# Mutating a minibinder against an FeS assembly SUF system protein

The target is an FeS assembly SUF system protein from Alphaproteobacteria.

Target sequence: MAFTRDDIVAALKTVFDPEIPVNIWDMGLVYDIAIDDASVVIKMTFTSPTCPMMEELLEQVRDVVQRVTGDVPVRVDLVWTPAWDLSRMSDAARIELDLTEHGW

Starting binder: SEEERRRIARELYEELLRLKRFVERKLEEHKKRHGGKISDEIRKLWNRILELIEIFKEEKNDPKFNARLNHDYIIVLMKFLVKIMRSQ

Predicted structure:
Amino acid sequence: MAFTRDDIVAALKTVFDPEIPVNIWDMGLVYDIAIDDASVVIKMTFTSPTCPMMEELLEQVRDVVQRVTGDVPVRVDLVWTPAWDLSRMSDAARIELDLTEHGW
Amino acid sequence: SEEERRRIARELYEELLRLKRFVERKLEEHKKRHGGKISDEIRKLWNRILELIEIFKEEKNDPKFNARLNHDYIIVLMKFLVKIMRSQ
């Protein structure tokens, strides 16, 4: 066993939303990490279907996770259901963007 | 219901317009502190926000348009813009 789920999460935290300085994990864009003997599958979404950097971001995700898993193949599945919303952001990300009660 | 969905989408749009006016005031204040100039970072982000609000306006009555998702994303971008302006 050369890696853990926590290792994969740490790798995902190095990948950032192209428009906001918040990593994709803390944004709540990663919906699932499925690990079995044969593969790792990352299920994730985007905040906008019109993002021109979408393919590049998916490739970046696959690459950073593949470095963790070594010879175990990694697939990234893009899903649109359930849709992303603000409630999916981590508490750390919400604090970083001042999304708490004290407003604007 | 479809009527409820349209009502919610209109309410979200009106909120975006109120926030847009608030952010515009903050942007003008920022410009005054910086010799009438804004950084490329601020300009690009503001232009993106305006683009998304226009898309929202055009698409909000389409049942395939996810108004909550688009509203929430625009809110996050606006919050980030205000944060950048405070830090510069």

All structures and binding effects here are computed rather than measured, and may be mistaken.

## Phenylalanine 80 to arginine

What happens to binding when the binder's phenylalanine 80 becomes arginine?

Prediction: Binding is greatly impaired.

Phe80, on the binder's third helix, rests against the target's Ile20, Pro21 and Leu97. With arginine, the binder has no reliable placement on the target, plausibly because a charged group suits that nonpolar patch poorly. The starting design remains the incumbent, the best design so far.

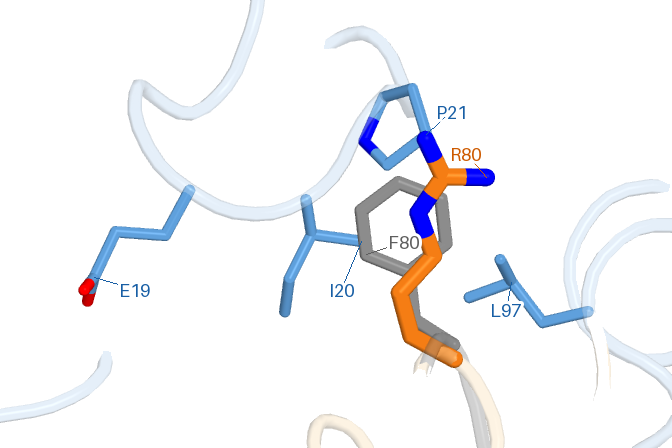
Phenylalanine 80 to arginine, with the old side chain in gray, the new one in orange and target residues Glu19, Ile20, Pro21 and Leu97 in blue. Throughout, dashed lines are the polar contacts of just the one model drawn; the text follows the consensus of the predictions, so the two can differ.

## Tyrosine 73 to valine

Before it goes on the order sheet, does tyrosine 73 to valine hurt binding?

Prediction: Yes, binding suffers badly.

Also on the third helix, the binder's Tyr73 hydrogen-bonds to target Glu19 and lies against target Ile20 and Thr47. The variant gives no trustworthy complex. Valine is short and has no polar group, so lost reach and hydrogen bonding are likely causes. Tyrosine stays.

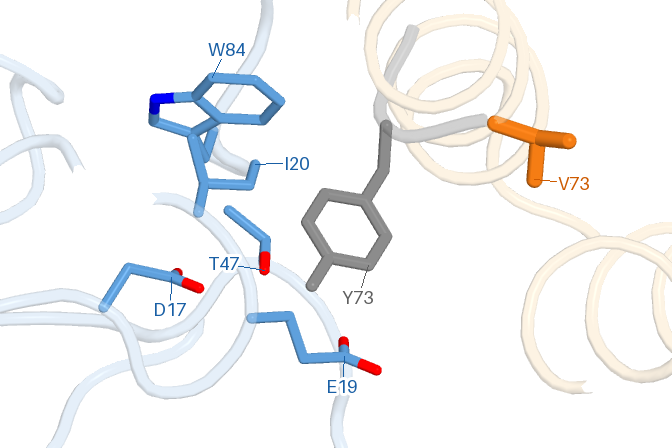
Tyrosine 73 to valine, overlaid on the incumbent's pose, with target Glu19, Ile20 and Thr47.

## Leucines 19 and 69 to phenylalanine, aspartate 72 to asparagine, phenylalanine 80 to alanine

Does this four-mutation variant improve binding?

Prediction: No, it is a large regression.

In the incumbent, Leu19 on the first helix meets target Trp104. On the third helix, Leu69 meets target Thr47, while Asp72 touches target Leu86 and hydrogen-bonds to its backbone. The variant alters all three and removes the binder's Phe80 ring. Its binding mode is uncertain, no single mutation can be blamed, and none is kept.

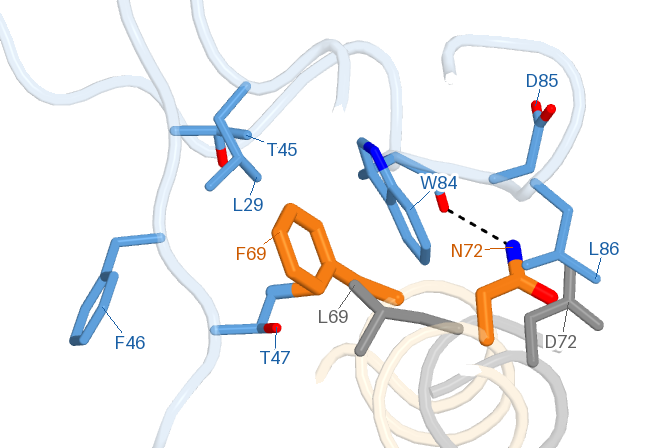
Leucine 69 to phenylalanine and aspartate 72 to asparagine, with target Thr47, Trp84, Asp85 and Leu86.

## Phenylalanine 22 to tyrosine, proline 63 to lysine, aspartate 72 to proline, valine 76 to isoleucine

Are these mutations together likely to strengthen binding?

Prediction: No, they probably weaken it a great deal.

The binder's Phe22 sits against target Trp104 and its Val76 against target Ile20 and Leu86, while its loop residue Pro63 makes no lasting contact. No convincing complex emerges after the changes. Proline at binder position 72 is a suspect because it tends to disrupt helices, but this variant does not isolate it. The incumbent stands.

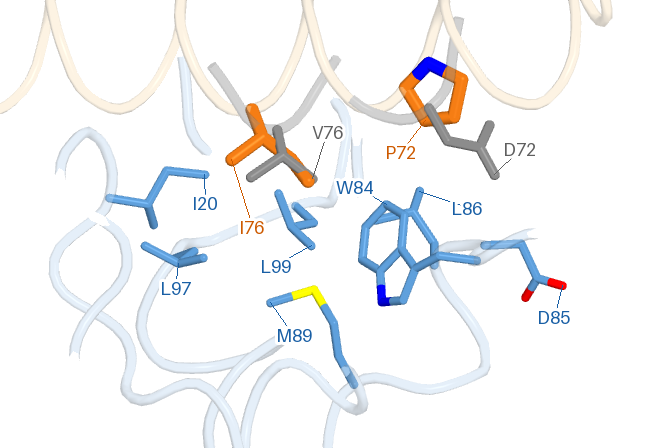
Valine 76 to isoleucine and aspartate 72 to proline, with target Ile20, Asp85 and Leu86.

## Tyrosine 73 to histidine

Does tyrosine 73 to histidine make the binder–target association less stable?

Prediction: No, the association becomes more stable.

The binder's His73 keeps the hydrogen bond to target Glu19 and the contact with target Thr47, and trades target Ile20 for Ser48. Binder Phe80 also loses touch with target Ile20. Unlike valine, histidine retains a ring that can hydrogen-bond, and its smaller size may fit these polar loop residues better than tyrosine does. This variant becomes the incumbent.

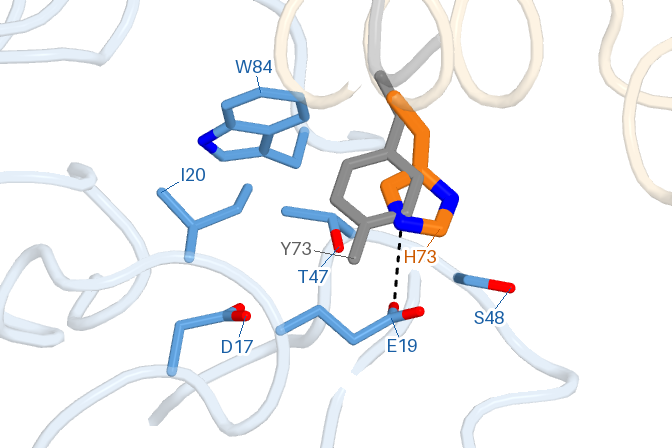
Tyrosine 73 to histidine, with target Glu19, Ile20, Thr47 and Ser48.

## Leucine 69 to glutamine

How does binding respond to leucine 69 to glutamine?

Prediction: Binding is greatly improved.

The incumbent's Leu69 leans on target Thr47 and Trp84. Glutamine lies against target Thr47 and Ala83 and adds a hydrogen bond to the Thr47 backbone. On the second helix, binder Arg48 gains one to the backbone of target Thr50. Loops often leave backbone groups available for pairing, and glutamine's amide probably helps by satisfying one that leucine cannot. The mutation is carried forward.

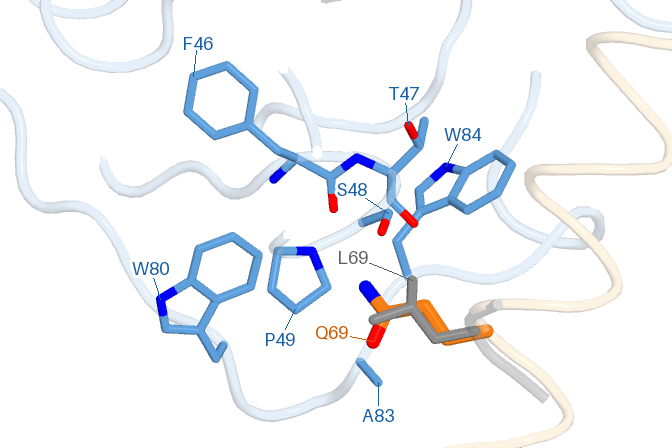
Leucine 69 to glutamine, with target Phe46, Thr47, Ala83 and Trp84.

## Leucine 19 to lysine, phenylalanine 56 to histidine, asparagine 61 to aspartate, asparagine 66 to serine

Before ordering this combination, should we expect it to hurt binding?

Prediction: No, it actually helps.

The binder's Lys19 touches target Trp104, as leucine does. Binder positions 56, on the second helix, and 61, in a loop, have no stable target contact before or after, and position 66 still only grazes target Ala83.

Elsewhere, binder Gln69 gains contact with target Trp84, binder Val76 loses target Leu86, and binder Lys79 loses a hydrogen bond to the backbone of target Gly103. These mixed shifts do not explain the gain. All four mutations enter the incumbent, with none individually credited.

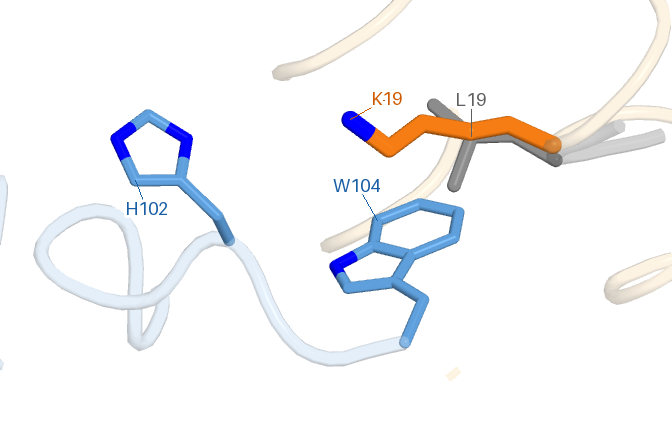
Leucine 19 to lysine, with target His102 and Trp104.

## Leucine 77 to tyrosine

Does leucine 77 to tyrosine represent an improvement in binding?

Prediction: No, it is a regression.

Leu77, on the binder's third helix, contacts target Ile20. Tyrosine keeps that contact and hydrogen-bonds to target Glu19, but binder His73 loses its own bond to that glutamate. The exchange appears unfavorable, even though binder Ile75 and Phe80 pick up contacts with target Leu86 and Leu97, respectively. Leucine stays.

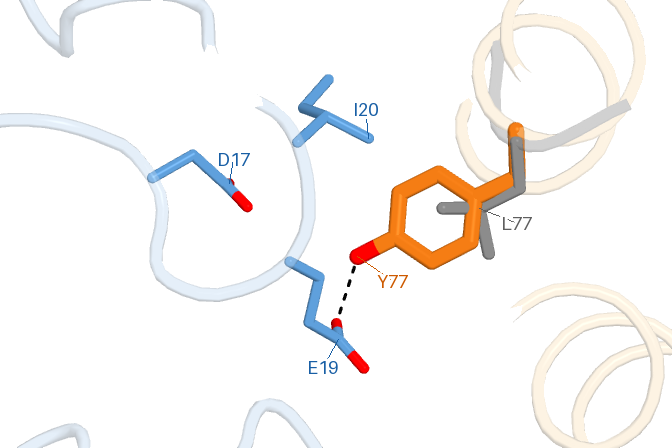
Leucine 77 to tyrosine, with target Asp17, Glu19 and Ile20.

## Phenylalanine 22 and aspartate 72 to asparagine, lysine 79 to histidine, phenylalanine 80 to alanine

Is this set likely to strengthen binding?

Prediction: No, it probably weakens it sharply.

Without their rings, binder positions 22 and 80 only brush the target. The binder's Asn72 lacks aspartate's hydrogen bond to the target Leu86 backbone. Its His79 adds hydrogen bonds to target Trp104 and the Leu97 backbone, but gives up lysine's salt bridge to target Asp98. Binder Gln69 also loses its hold on target Phe46, Ala83 and Trp84. The combined losses seem to outweigh the new contacts, and the incumbent remains.

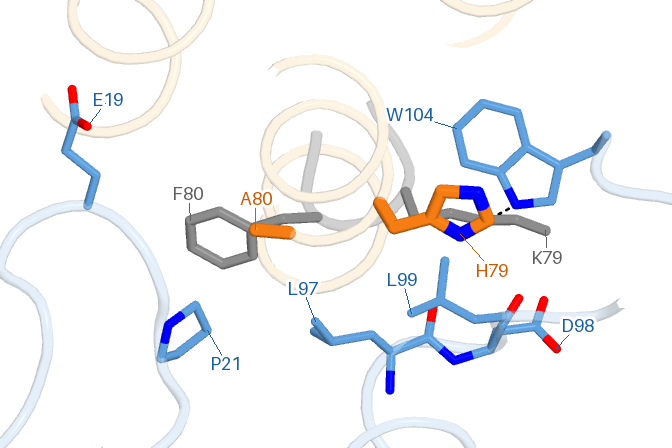
Lysine 79 to histidine and phenylalanine 80 to alanine, with target Pro21, Leu97, Asp98 and Trp104.

## Lysine 19 to methionine, aspartate 72 and isoleucine 75 to valine, phenylalanine 80 to arginine

Do these mutations make the association less stable?

Prediction: Yes, much less stable.

The binder's Ile75 only skims target Leu86, Leu99 and Trp104, whereas its Lys19, Asp72 and Phe80 all make firmer contacts. The variant cannot be placed with confidence. Arginine at binder position 80 is damaging alone in the starting design and may be so here, though the other mutations could contribute. None is adopted.

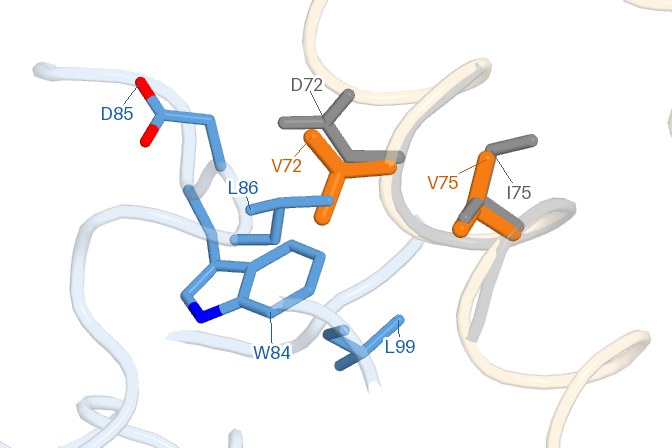
Aspartate 72 to valine and isoleucine 75 to valine, overlaid on the incumbent's pose, with target Asp85, Leu86 and Leu99.

## Lysine 19 and aspartate 72 to valine, leucine 77 to isoleucine, lysine 79 to arginine

What is the binding outcome of this combination?

Prediction: Binding is severely impaired.

There is no dependable complex to inspect. Valine cannot reproduce the polar side chain of binder Asp72 beside the target Leu86 backbone, and arginine may shift the binder's salt bridge to target Asp98. Valine and isoleucine also branch close to the backbone, which helices tend to disfavor. These possible causes cannot be separated, and the incumbent is unchanged.

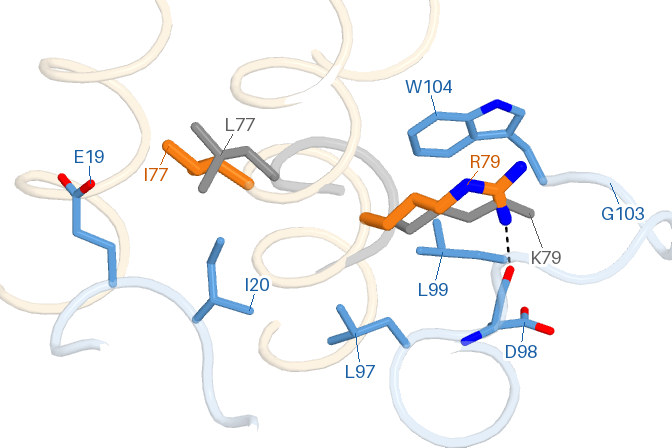
Lysine 79 to arginine and leucine 77 to isoleucine, with target Ile20, Asp98, Leu99 and Trp104.

## Phenylalanine 22 to tyrosine

If phenylalanine 22 to tyrosine goes on the order sheet, does binding suffer?

Prediction: No, it is essentially neutral.

Either ring at this position on the binder's first helix lies against target Trp104. The extra hydroxyl finds no new target partner, which may be why it matters so little. The incumbent keeps phenylalanine.

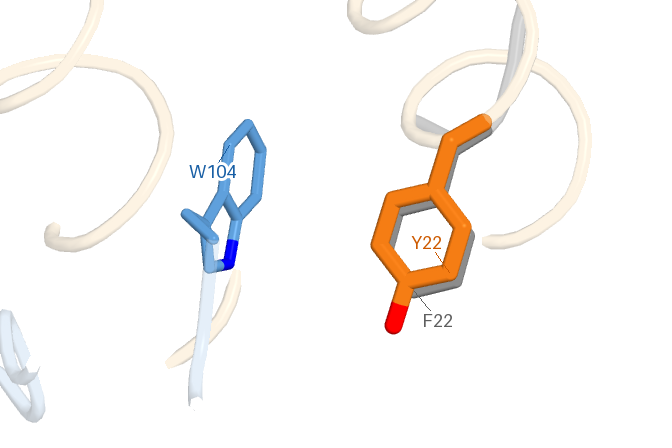
Phenylalanine 22 to tyrosine, with target Trp104.

## Leucine 77 to phenylalanine

Is the leucine 77 to phenylalanine variant an improvement in binding?

Prediction: No, it is a step backward.

The new ring keeps leucine's contact with target Ile20 and extends to target Glu19, while binder Phe80 gains target Leu97. As with tyrosine, binder His73 loses its hydrogen bond to target Glu19. The shared result suggests that the ring's bulk, with or without a hydroxyl, disturbs that bond. Leucine is retained.

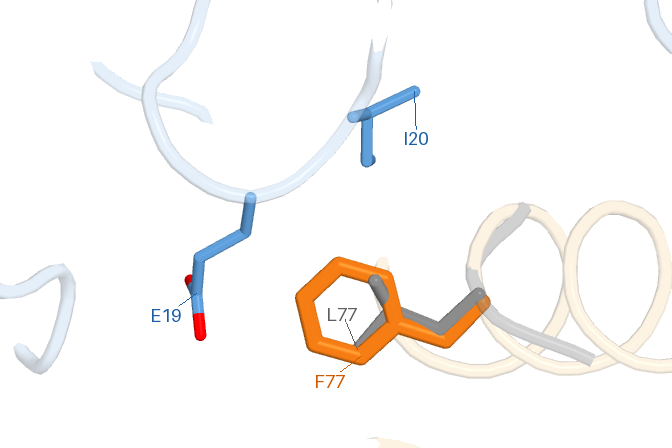
Leucine 77 to phenylalanine, with target Glu19 and Ile20.

## Phenylalanine 80 to alanine

Is phenylalanine 80 to alanine, on its own, likely to strengthen binding?

Prediction: No, it probably weakens it.

Alanine still touches target Pro21, but the surrounding interface rearranges. Despite some new contacts, binder His73 loses its bond to target Glu19, binder Leu77 moves from target Ile20 to Glu19, and binder Gln69 leaves target Trp84. The large ring may help hold the third helix in position, and the incumbent keeps it.

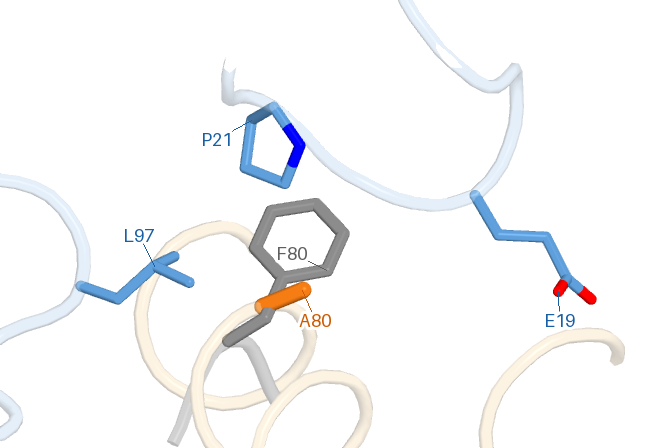
Phenylalanine 80 to alanine, with target Glu19, Pro21 and Leu97.

## Lysine 19 to isoleucine

Does lysine 19 to isoleucine destabilize the association?

Prediction: No, stability is about the same.

Both binder side chains contact target Trp104, suggesting that a hydrocarbon surface is enough and the charge is dispensable. Binder Arg48 gains packing against target Glu19, and binder Lys79 regains its bond to the target Gly103 backbone, without clear benefit. Lysine stays.

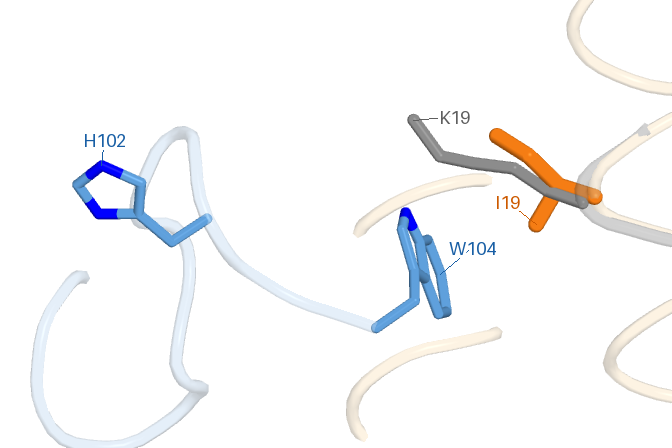
Lysine 19 to isoleucine, with target His102 and Trp104.

## Aspartate 72 to lysine

What does aspartate 72 to lysine do to binding?

Prediction: Binding is greatly impaired.

The binder's Asp72 sits near the like-charged target Asp85, so reversing its charge looks attractive. Yet the variant has no credible bound arrangement. Aspartate also hydrogen-bonds to the target Leu86 backbone, and lysine's long side chain cannot accept such a bond. That interaction probably matters more than the repulsion. Aspartate stays.

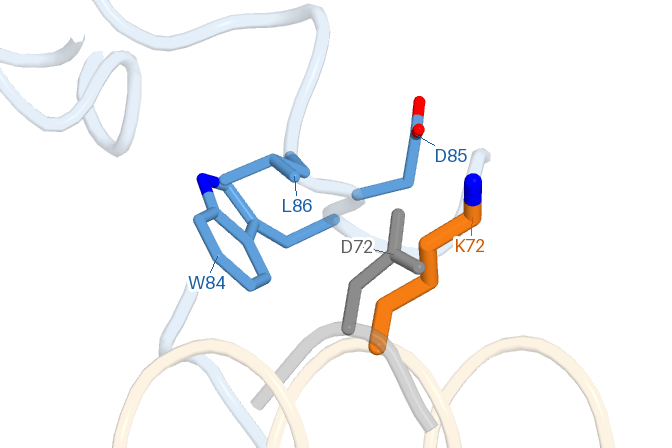
Aspartate 72 to lysine, with target Trp84, Asp85 and Leu86.

## The resulting design

The best design combines tyrosine 73 to histidine, leucine 69 to glutamine, leucine 19 to lysine, phenylalanine 56 to histidine, asparagine 61 to aspartate and asparagine 66 to serine. It is predicted to bind far better than the start, with a confidently modelled interface.

Final binder: SEEERRRIARELYEELLRKKRFVERKLEEHKKRHGGKISDEIRKLWNRILELIEIHKEEKDDPKFSARQNHDHIIVLMKFLVKIMRSQ

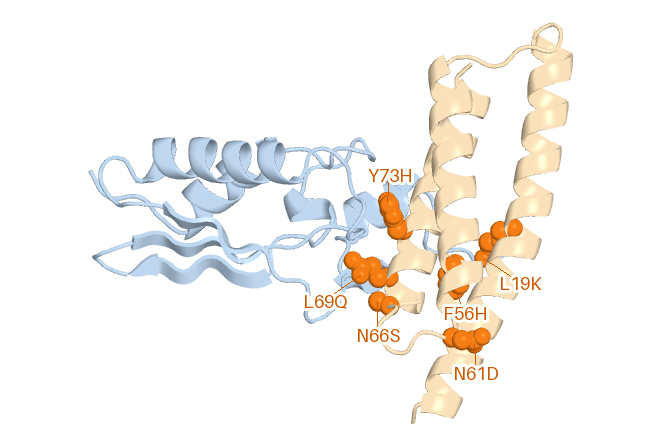
The final complex, with the target in pale blue, the binder in pale orange and side chains that differ from the start as orange spheres.

## What this target wants from a binder

The predictions favor an interface carried mainly by the binder's third helix, with polar side chains facing the target's loops. Glutamine at binder position 69 bonds to the backbone of target Phe46 and Thr47, histidine at 73 to target Glu19 and Thr47, and aspartate at 72 to the target Leu86 backbone. Binder Arg48 adds a salt bridge to target Glu19.

Further along the helix, the favored design has binder Val76 and Leu77 against target Ile20, and a large nonpolar ring at 80 against target Pro21. Binder Lys79 and Lys83 pair with target Asp98 and Glu96. Around target Trp104 there is more freedom: lysine or isoleucine serves at binder position 19, and phenylalanine or tyrosine at 22.

In the binder, the predictions argue against valine at 73, aromatic rings at 77, arginine or alanine at 80, and lysine at 72. Every variant that replaces Asp72 fares far worse, though only lysine is tested alone. They also favor protecting the bond from binder His73 to target Glu19 over adding contacts around it.